Redesigning a nanobody against an actinomycete transcriptional regulator

The nanobody covered a surface formed by two helical stretches of its target, a transcriptional regulator from Actinomycetes, and by the loop following the second. The surface mixed nonpolar patches with charged side chains and exposed backbone.

Target sequence: MRVALLAQAAAREHSSGVVESIEAELTRDAATLLAVAADPVRLTLLNRLAASGTRCVCDLQLDPPIPANLLSYHLRMLREAGLVTTARRGRWVDYTLAEDALERLHAALPVAAATRAECGSCR

Starting nanobody: QVQLVESGGGLVQAGGSLRLSCAASGSITAFQYVGWYRQAPGKQRELVAAISDLGTIAYADSVKGRFTLSRDNAKNTVYLQMNSLKPEDTAVYYCNVKGRYEYWGQGTQVTVSS

The two are predicted to dock like this:
Amino acid sequence: MRVALLAQAAAREHSSGVVESIEAELTRDAATLLAVAADPVRLTLLNRLAASGTRCVCDLQLDPPIPANLLSYHLRMLREAGLVTTARRGRWVDYTLAEDALERLHAALPVAAATRAECGSCR
Amino acid sequence: QVQLVESGGGLVQAGGSLRLSCAASGSITAFQYVGWYRQAPGKQRELVAAISDLGTIAYADSVKGRFTLSRDNAKNTVYLQMNSLKPEDTAVYYCNVKGRYEYWGQGTQVTVSS
């Protein structure tokens, strides 16, 4: 059996006429991580965990509350992206911001260069 | 801060192999990508191989199938295994970490004789 996926991939590249650079491949991964954080619910959850460390799922509900399955969905997305970790405590699940979560999010953004203001009169 | 130290460069005959290492003095826990650039005399610096934060490994077309990037998290080290070396692989190879800040090693010379 031949890999039909390779044939389809080749046809797609030929159709588009664009070969993706290796930097573009790597940038897509950074964009994927940022997209996980770029949701009002998920960013709120990240803010709370960054401020207070470990929280039980019962302490993570929004105000006004959202459906429990939706909260679980958002927490799962954060966990699958490695932005939060979980630990079982009896019947409870505790959520903690992953040790490197904020550094990973900052690293996914463009490299910041130190610059001084270019307009001295705009003070 | 992070300092990057490359090693493993040298002189090798065409068809030979070298293994480059890049050891970081600090923790490299977060990055967009980490990998290797090279610059041959009279040419622009080019990205040769890199690994992303999510573990995607990408190679320049000119080295695919010959070079293998790997990472040892315990040693805070990234490796470039270079097989089937050609004279056109002759260059200074630089380790690079791109993230919130960008870090470069000092470079290690690779020379491939015909």

All structures and outcomes here were computed, and none was tested by experiment. Numbering runs sequentially along each chain, not by an antibody scheme. Each trial was compared with the template, the best design up to that point.

At the start, the binder's CDR2 and nearby framework lay over target residues Ile22, Glu23, Leu26 and Asp29. CDR1 and CDR3 reached the target stretch from Glu103 to Val111.

The first trial, Tyr59→Met/Gly99→Arg, lowered predicted affinity. Binder Tyr59 had only grazed target Ile22, while Gly99 in CDR3 lay near target Ala107, Leu109 and Val111. Arginine may have been too bulky for that space, but the variant could not be placed reliably enough to tell.

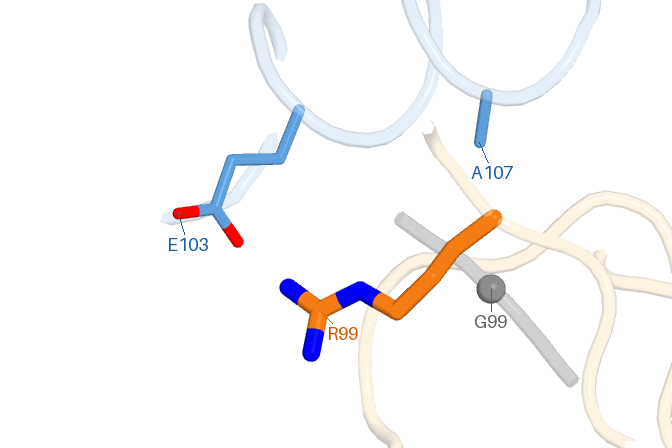
Gly99→Arg near target Glu103 and Ala107, with the old residue gray, the new one orange and the target's residues blue. Each close-up shows one of several predicted models, with close polar atoms joined by dashes; the text goes by what most predictions agree on, which may be fewer bonds.

Thr29→His/Arg100→His also gave a predicted loss. In CDR1, Thr29 had just brushed target Asp100, whereas His29 lay against target Glu103 and hydrogen-bonded to it. Binder His100 rested on target His106, as the arginine had. The contacts, if anything richer, did not explain the result.

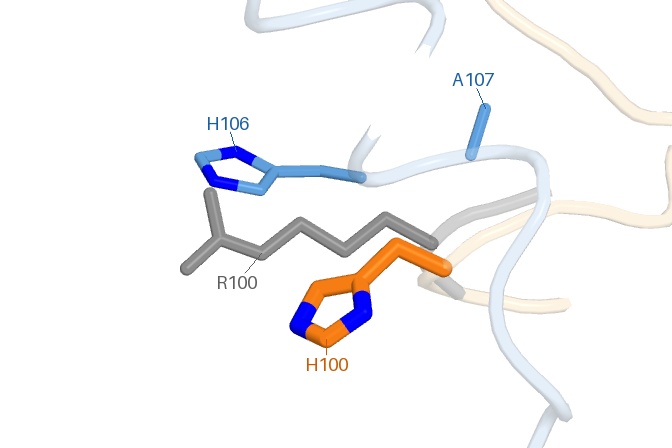
Arg100→His beside target His106 and Ala107, with the old binder laid onto the new pose.

With Thr56→Arg/Gly99→Leu, predicted affinity was far lower. Thr56 in CDR2 had hydrogen-bonded to target Asp29, and the variant had no dependable placement. Arginine can pair with aspartate, but its long reach may have suited that spot poorly. Leucine, meanwhile, again put bulk where the binder had a glycine.

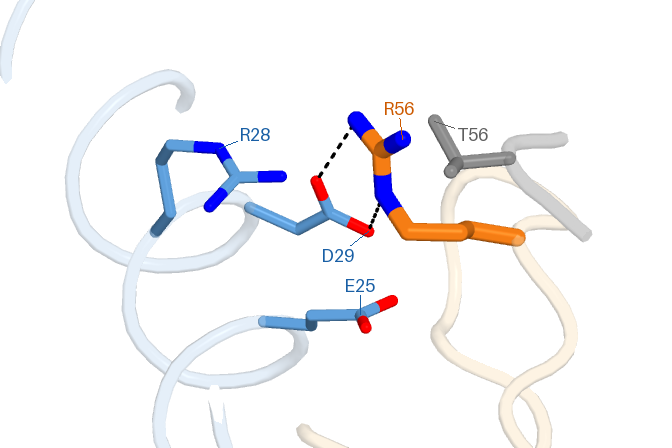
Thr56→Arg near target Glu25, Arg28 and Asp29.

Next came Thr56→Asn/Tyr59→Met, a large predicted loss. Asparagine can donate a hydrogen bond, though with a different geometry from the one binder Thr56 offered target Asp29. The new contacts were uncertain, and the methionine could also have been responsible.

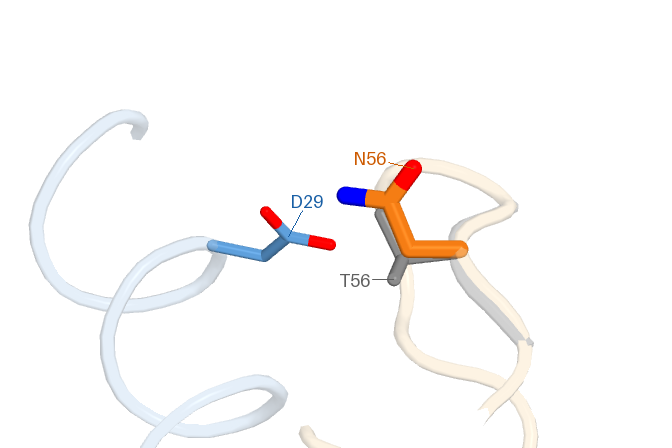
Thr56→Asn beside target Asp29, with the variant laid onto the earlier design's pose.

Tyr33→Arg/Leu54→Lys sharply reduced predicted affinity. Tyr33 in CDR1 had covered target Leu26 and hydrogen-bonded to Glu23, and Leu54 in CDR2 had leaned on target Asp29. Positive charges might seem suited to those acids, yet no convincing arrangement emerged. Burying a charge beside the target's leucine was one possible cost.

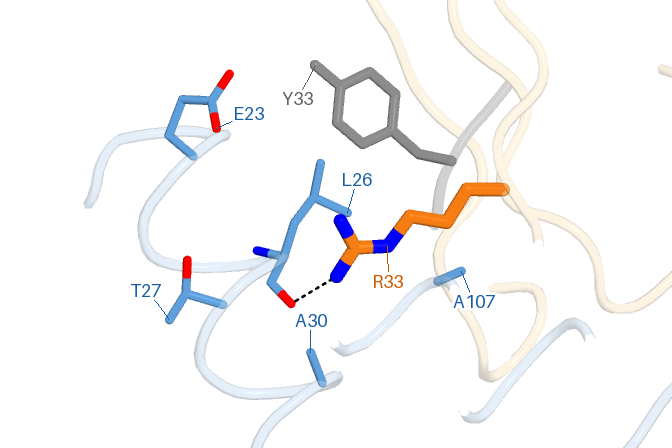
Tyr33→Arg among target Glu23, Leu26 and Ala30.

Asp53→Ser/Glu102→Gln left predicted affinity about unchanged. Serine gave up the salt bridge from binder Asp53 to target Arg104, while Gln102, like the glutamate, only skimmed target Val111. Binder Ala58 picked up target Glu25, and binder Gln32 lost its contacts with target Ala108 and Leu109. The salt bridge thus seemed dispensable in this combination. The starting design remained the template.

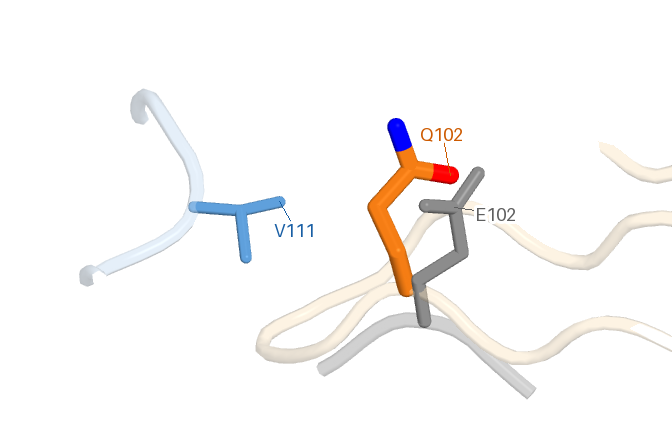
Glu102→Gln beside target Val111.

For Asp53→Ser/Tyr101→Gly, the predicted loss was large. The bridge to target Arg104 was removed again, and the binding position became uncertain. Since Ser53 had just been tolerated, suspicion fell on the glycine. Tyr101 had hardly touched target Val111, so its ring may instead have supported the shape of CDR3.

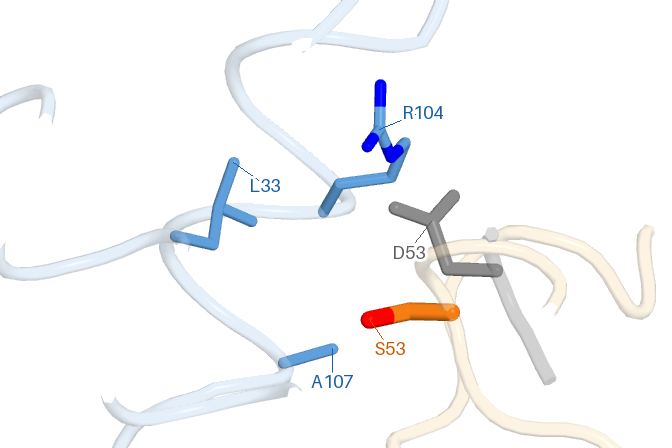
Asp53→Ser near target Leu33, Arg104 and Ala107.

Thr56→Met/Ala58→Thr brought predicted affinity down steeply. Methionine lacked the hydroxyl that had bonded to target Asp29, and threonine put a branched, polar group where binder Ala58 had met target Ile22 and Leu26. Either could have hurt, and the complex was too poorly defined to separate them.

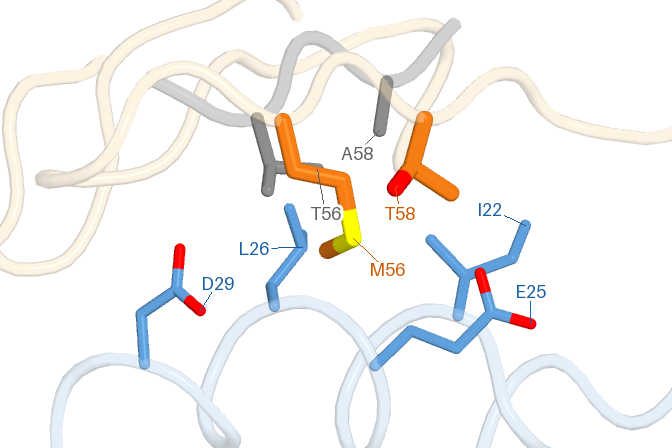
Ala58→Thr and Thr56→Met over target Ile22, Glu25, Leu26 and Asp29.

Ala30→Asp/Tyr59→Thr produced a large predicted loss. Binder Ala30 in CDR1 had nestled against target Glu103 and Arg104, so aspartate may have been crowded or repelled by the glutamate. Threonine also removed the binder ring next to target Ile22. No trustworthy pose was available to check either idea.

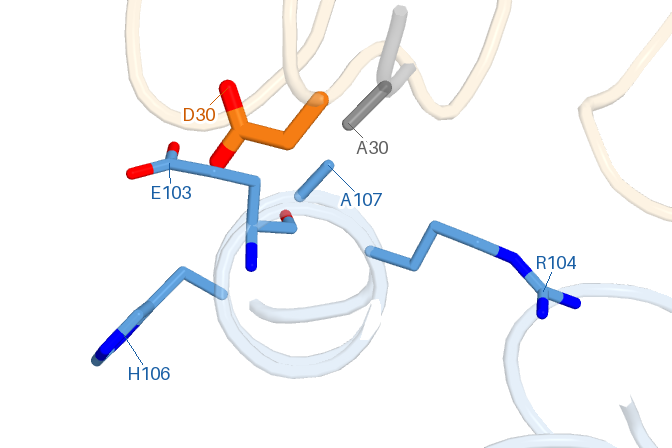
Ala30→Asp near target Glu103 and Arg104, with the variant laid onto the earlier design's pose.

Val34→Met/Ala58→Tyr raised predicted affinity. Binder residue 34 had no steady target contact before or after. Where Ala58 had touched only target Ile22 and Leu26, Tyr58 spread across Ile22, Glu25, Leu26 and Asp29 and hydrogen-bonded to Asp29. A broad ring with a polar tip plausibly suited this mixed helical face, although Met34 may have helped indirectly. The binder shifted, losing the hydrogen bonds from its Thr56 to target Asp29 and from its Gln32 to the backbone of target Leu109. Both replacements were carried into the new template.

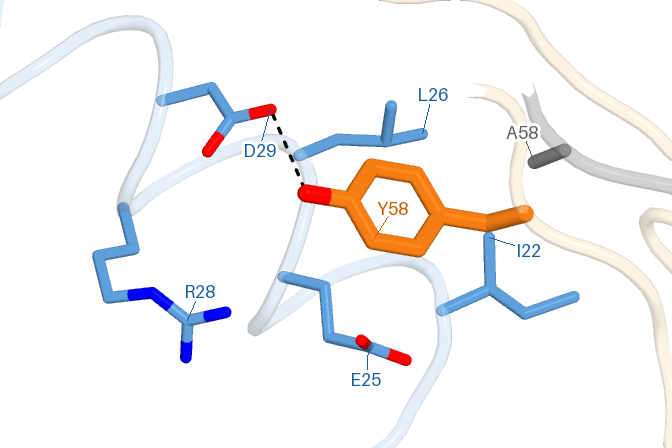
Ala58→Tyr across target Ile22, Glu25, Leu26 and Asp29.

On that template, Ala30→Val/Ser52→Thr gave much lower predicted affinity. Binder Ala30 had fitted against target Glu103 and Arg104, and Ser52 in CDR2 had touched and hydrogen-bonded to target Asp29. Each replacement added a branch close to the backbone. The variant had no well-defined position, and one or both sites may have lacked room.

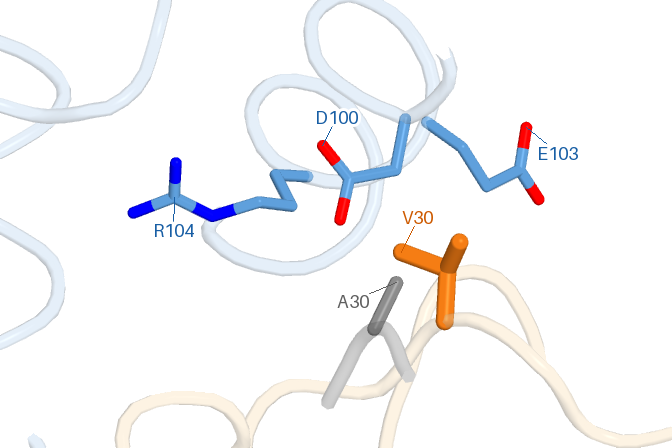
Ala30→Val near target Asp100, Glu103 and Arg104.

Leu54→Met/Tyr58→Leu was a large predicted loss too. Binder Leu54 had rested on target Asp29 and Thr32, and methionine changed that shape. Leucine at 58 stayed hydrophobic but offered neither the flat ring nor the hydroxyl for target Asp29. Hydrophobicity alone was perhaps insufficient, though the new contacts could not be established.

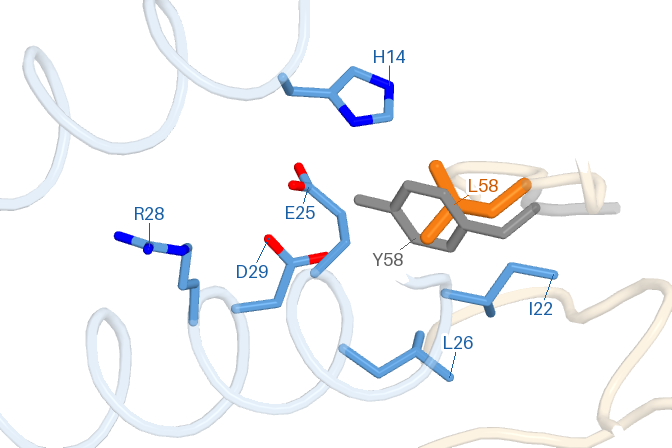
Tyr58→Leu over target Ile22, Glu25, Leu26 and Asp29.

After Gln32→Phe/Arg100→Lys, predicted affinity fell a long way. Gln32 in CDR1 had touched target Ala30 and Ala108 and hydrogen-bonded to the backbone of Ala107 and Ala108, bonds that a phenylalanine side chain cannot make. Binder Arg100, besides resting on target His106, had by now formed a salt bridge with target Glu103. Lysine kept the charge but not the flat, many-donor tip. Where this variant sat remained unclear.

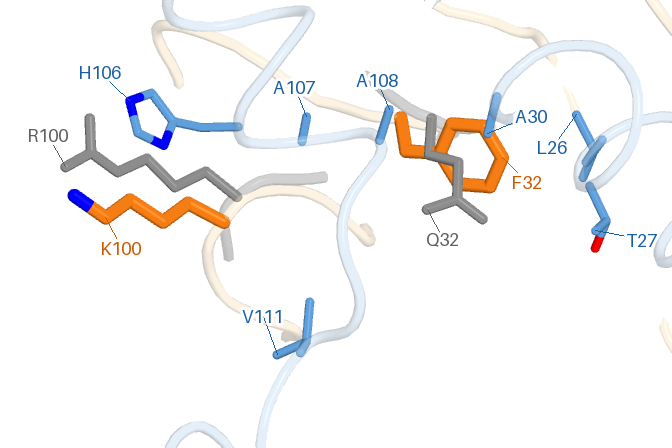
Gln32→Phe and Arg100→Lys near target Ala30, His106, Ala107 and Ala108.

Gln32→Lys/Tyr33→Gly yielded a predicted gain. Lys32 kept the contacts with target Ala30 and Ala108, but hydrogen-bonded to the backbone of Leu109 instead of Ala107 and Ala108. Binder Tyr33, by then only resting on target Leu26, gave way to a glycine that scarcely reached it. In CDR3, Arg100 gained a backbone-to-backbone hydrogen bond with target Ala112, and Tyr101 settled against that same alanine. Removing the ring may have let the binder fit the target's loop more closely, but neither replacement was tried alone. Both joined the template.

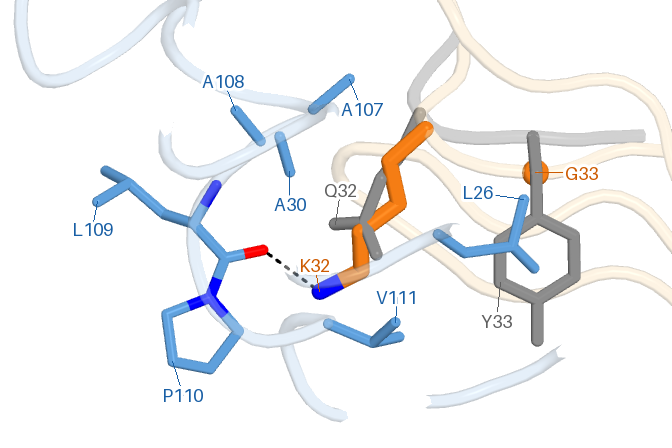
Gln32→Lys and Tyr33→Gly near target Leu26, Ala30, Ala108 and Leu109.

Lys32→Gln/Tyr58→Ala restored two starting residues, and predicted affinity was far lower. Gln32 returned to the backbone of target Ala107 and Ala108. Ala58 touched target Ile22 and Glu25 but lost Leu26 and Asp29. The binder moved, and although its Thr56 regained the bond to target Asp29, both CDR3 contacts with target Ala112 disappeared. Met34 and Gly33 evidently could not sustain the predicted gains without at least one of the reverted residues.

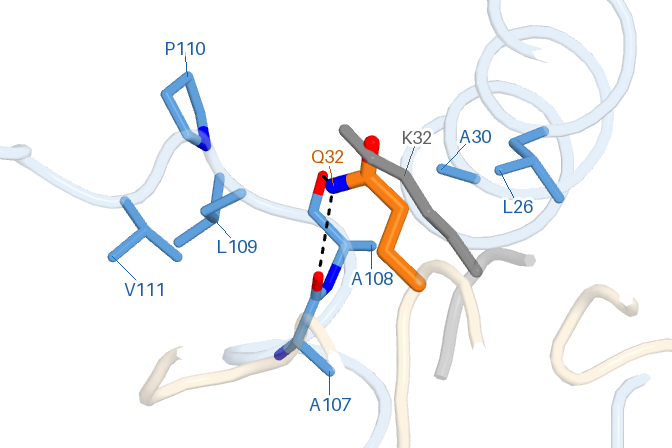
Lys32→Gln near target Ala30, Ala107, Ala108 and Leu109.

Phe31→Gly/Arg100→Pro resulted in a large predicted loss. Phe31 in CDR1 had lightly touched target Ala107, and glycine made no lasting contact. Binder Pro100 kept the packing on target His106 and the backbone bond to Ala112, but lost the salt bridge to Glu103 and the hydrogen bond to His106. As the pose shifted, binder Ala30 left target Glu103 and Arg104, and binder Lys32 traded target Ala30 for Arg104. Binder Asp53 and Leu54 newly met target Ala30 and Leu33, respectively. These additions apparently did not make up for the lost polar contacts, a loosened CDR1, or both.

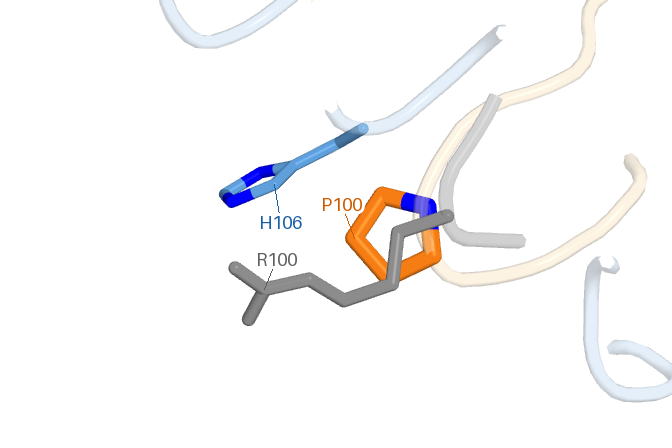
Arg100→Pro beside target His106, with the old binder laid onto the new pose.

The best design overall therefore carried Gln32→Lys/Tyr33→Gly/Val34→Met/Ala58→Tyr. Its predicted affinity was far higher than at the start, though its modelled interface was only moderately certain.

Final nanobody: QVQLVESGGGLVQAGGSLRLSCAASGSITAFKGMGWYRQAPGKQRELVAAISDLGTIYYADSVKGRFTLSRDNAKNTVYLQMNSLKPEDTAVYYCNVKGRYEYWGQGTQVTVSS

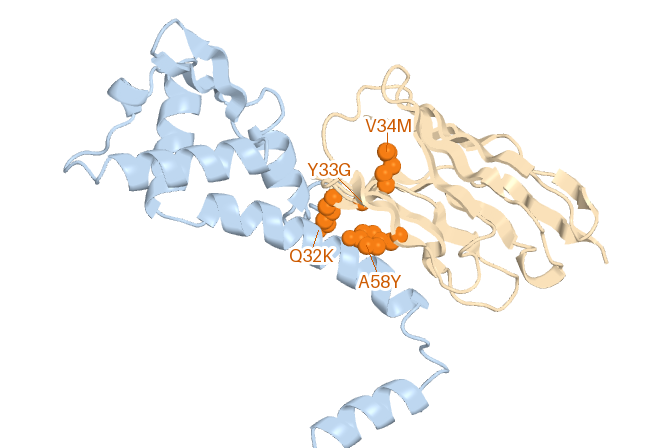
The whole final complex, with the target pale blue, the binder pale orange and the side chains that differ from the start as orange spheres.

Because the replacements came in pairs, preferences at single positions remain inferences. On the target helix from Ile22 to Asp29, the predictions favor a broad aromatic side chain with a hydrogen-bonding tip at binder position 58, supported by Leu47, Ala50, Ser52 and Leu54. On the other stretch, they favor a small binder residue at 30 against target Glu103 and Arg104, and a long donor such as lysine at 32, paired with glycine at 33, to reach the target's backbone. They also favor binder Arg100 for target Glu103 and His106, with binder Lys98 and Tyr101 lying along target Val111 and Ala112. The salt bridge from binder Asp53 appeared less important. The predictions argue against enlarging binder positions 30, 52 or 99, stripping the rings from 31, 58, 59 or 101, replacing Thr56 or Arg100, and adding positive charge merely because an acid lies nearby.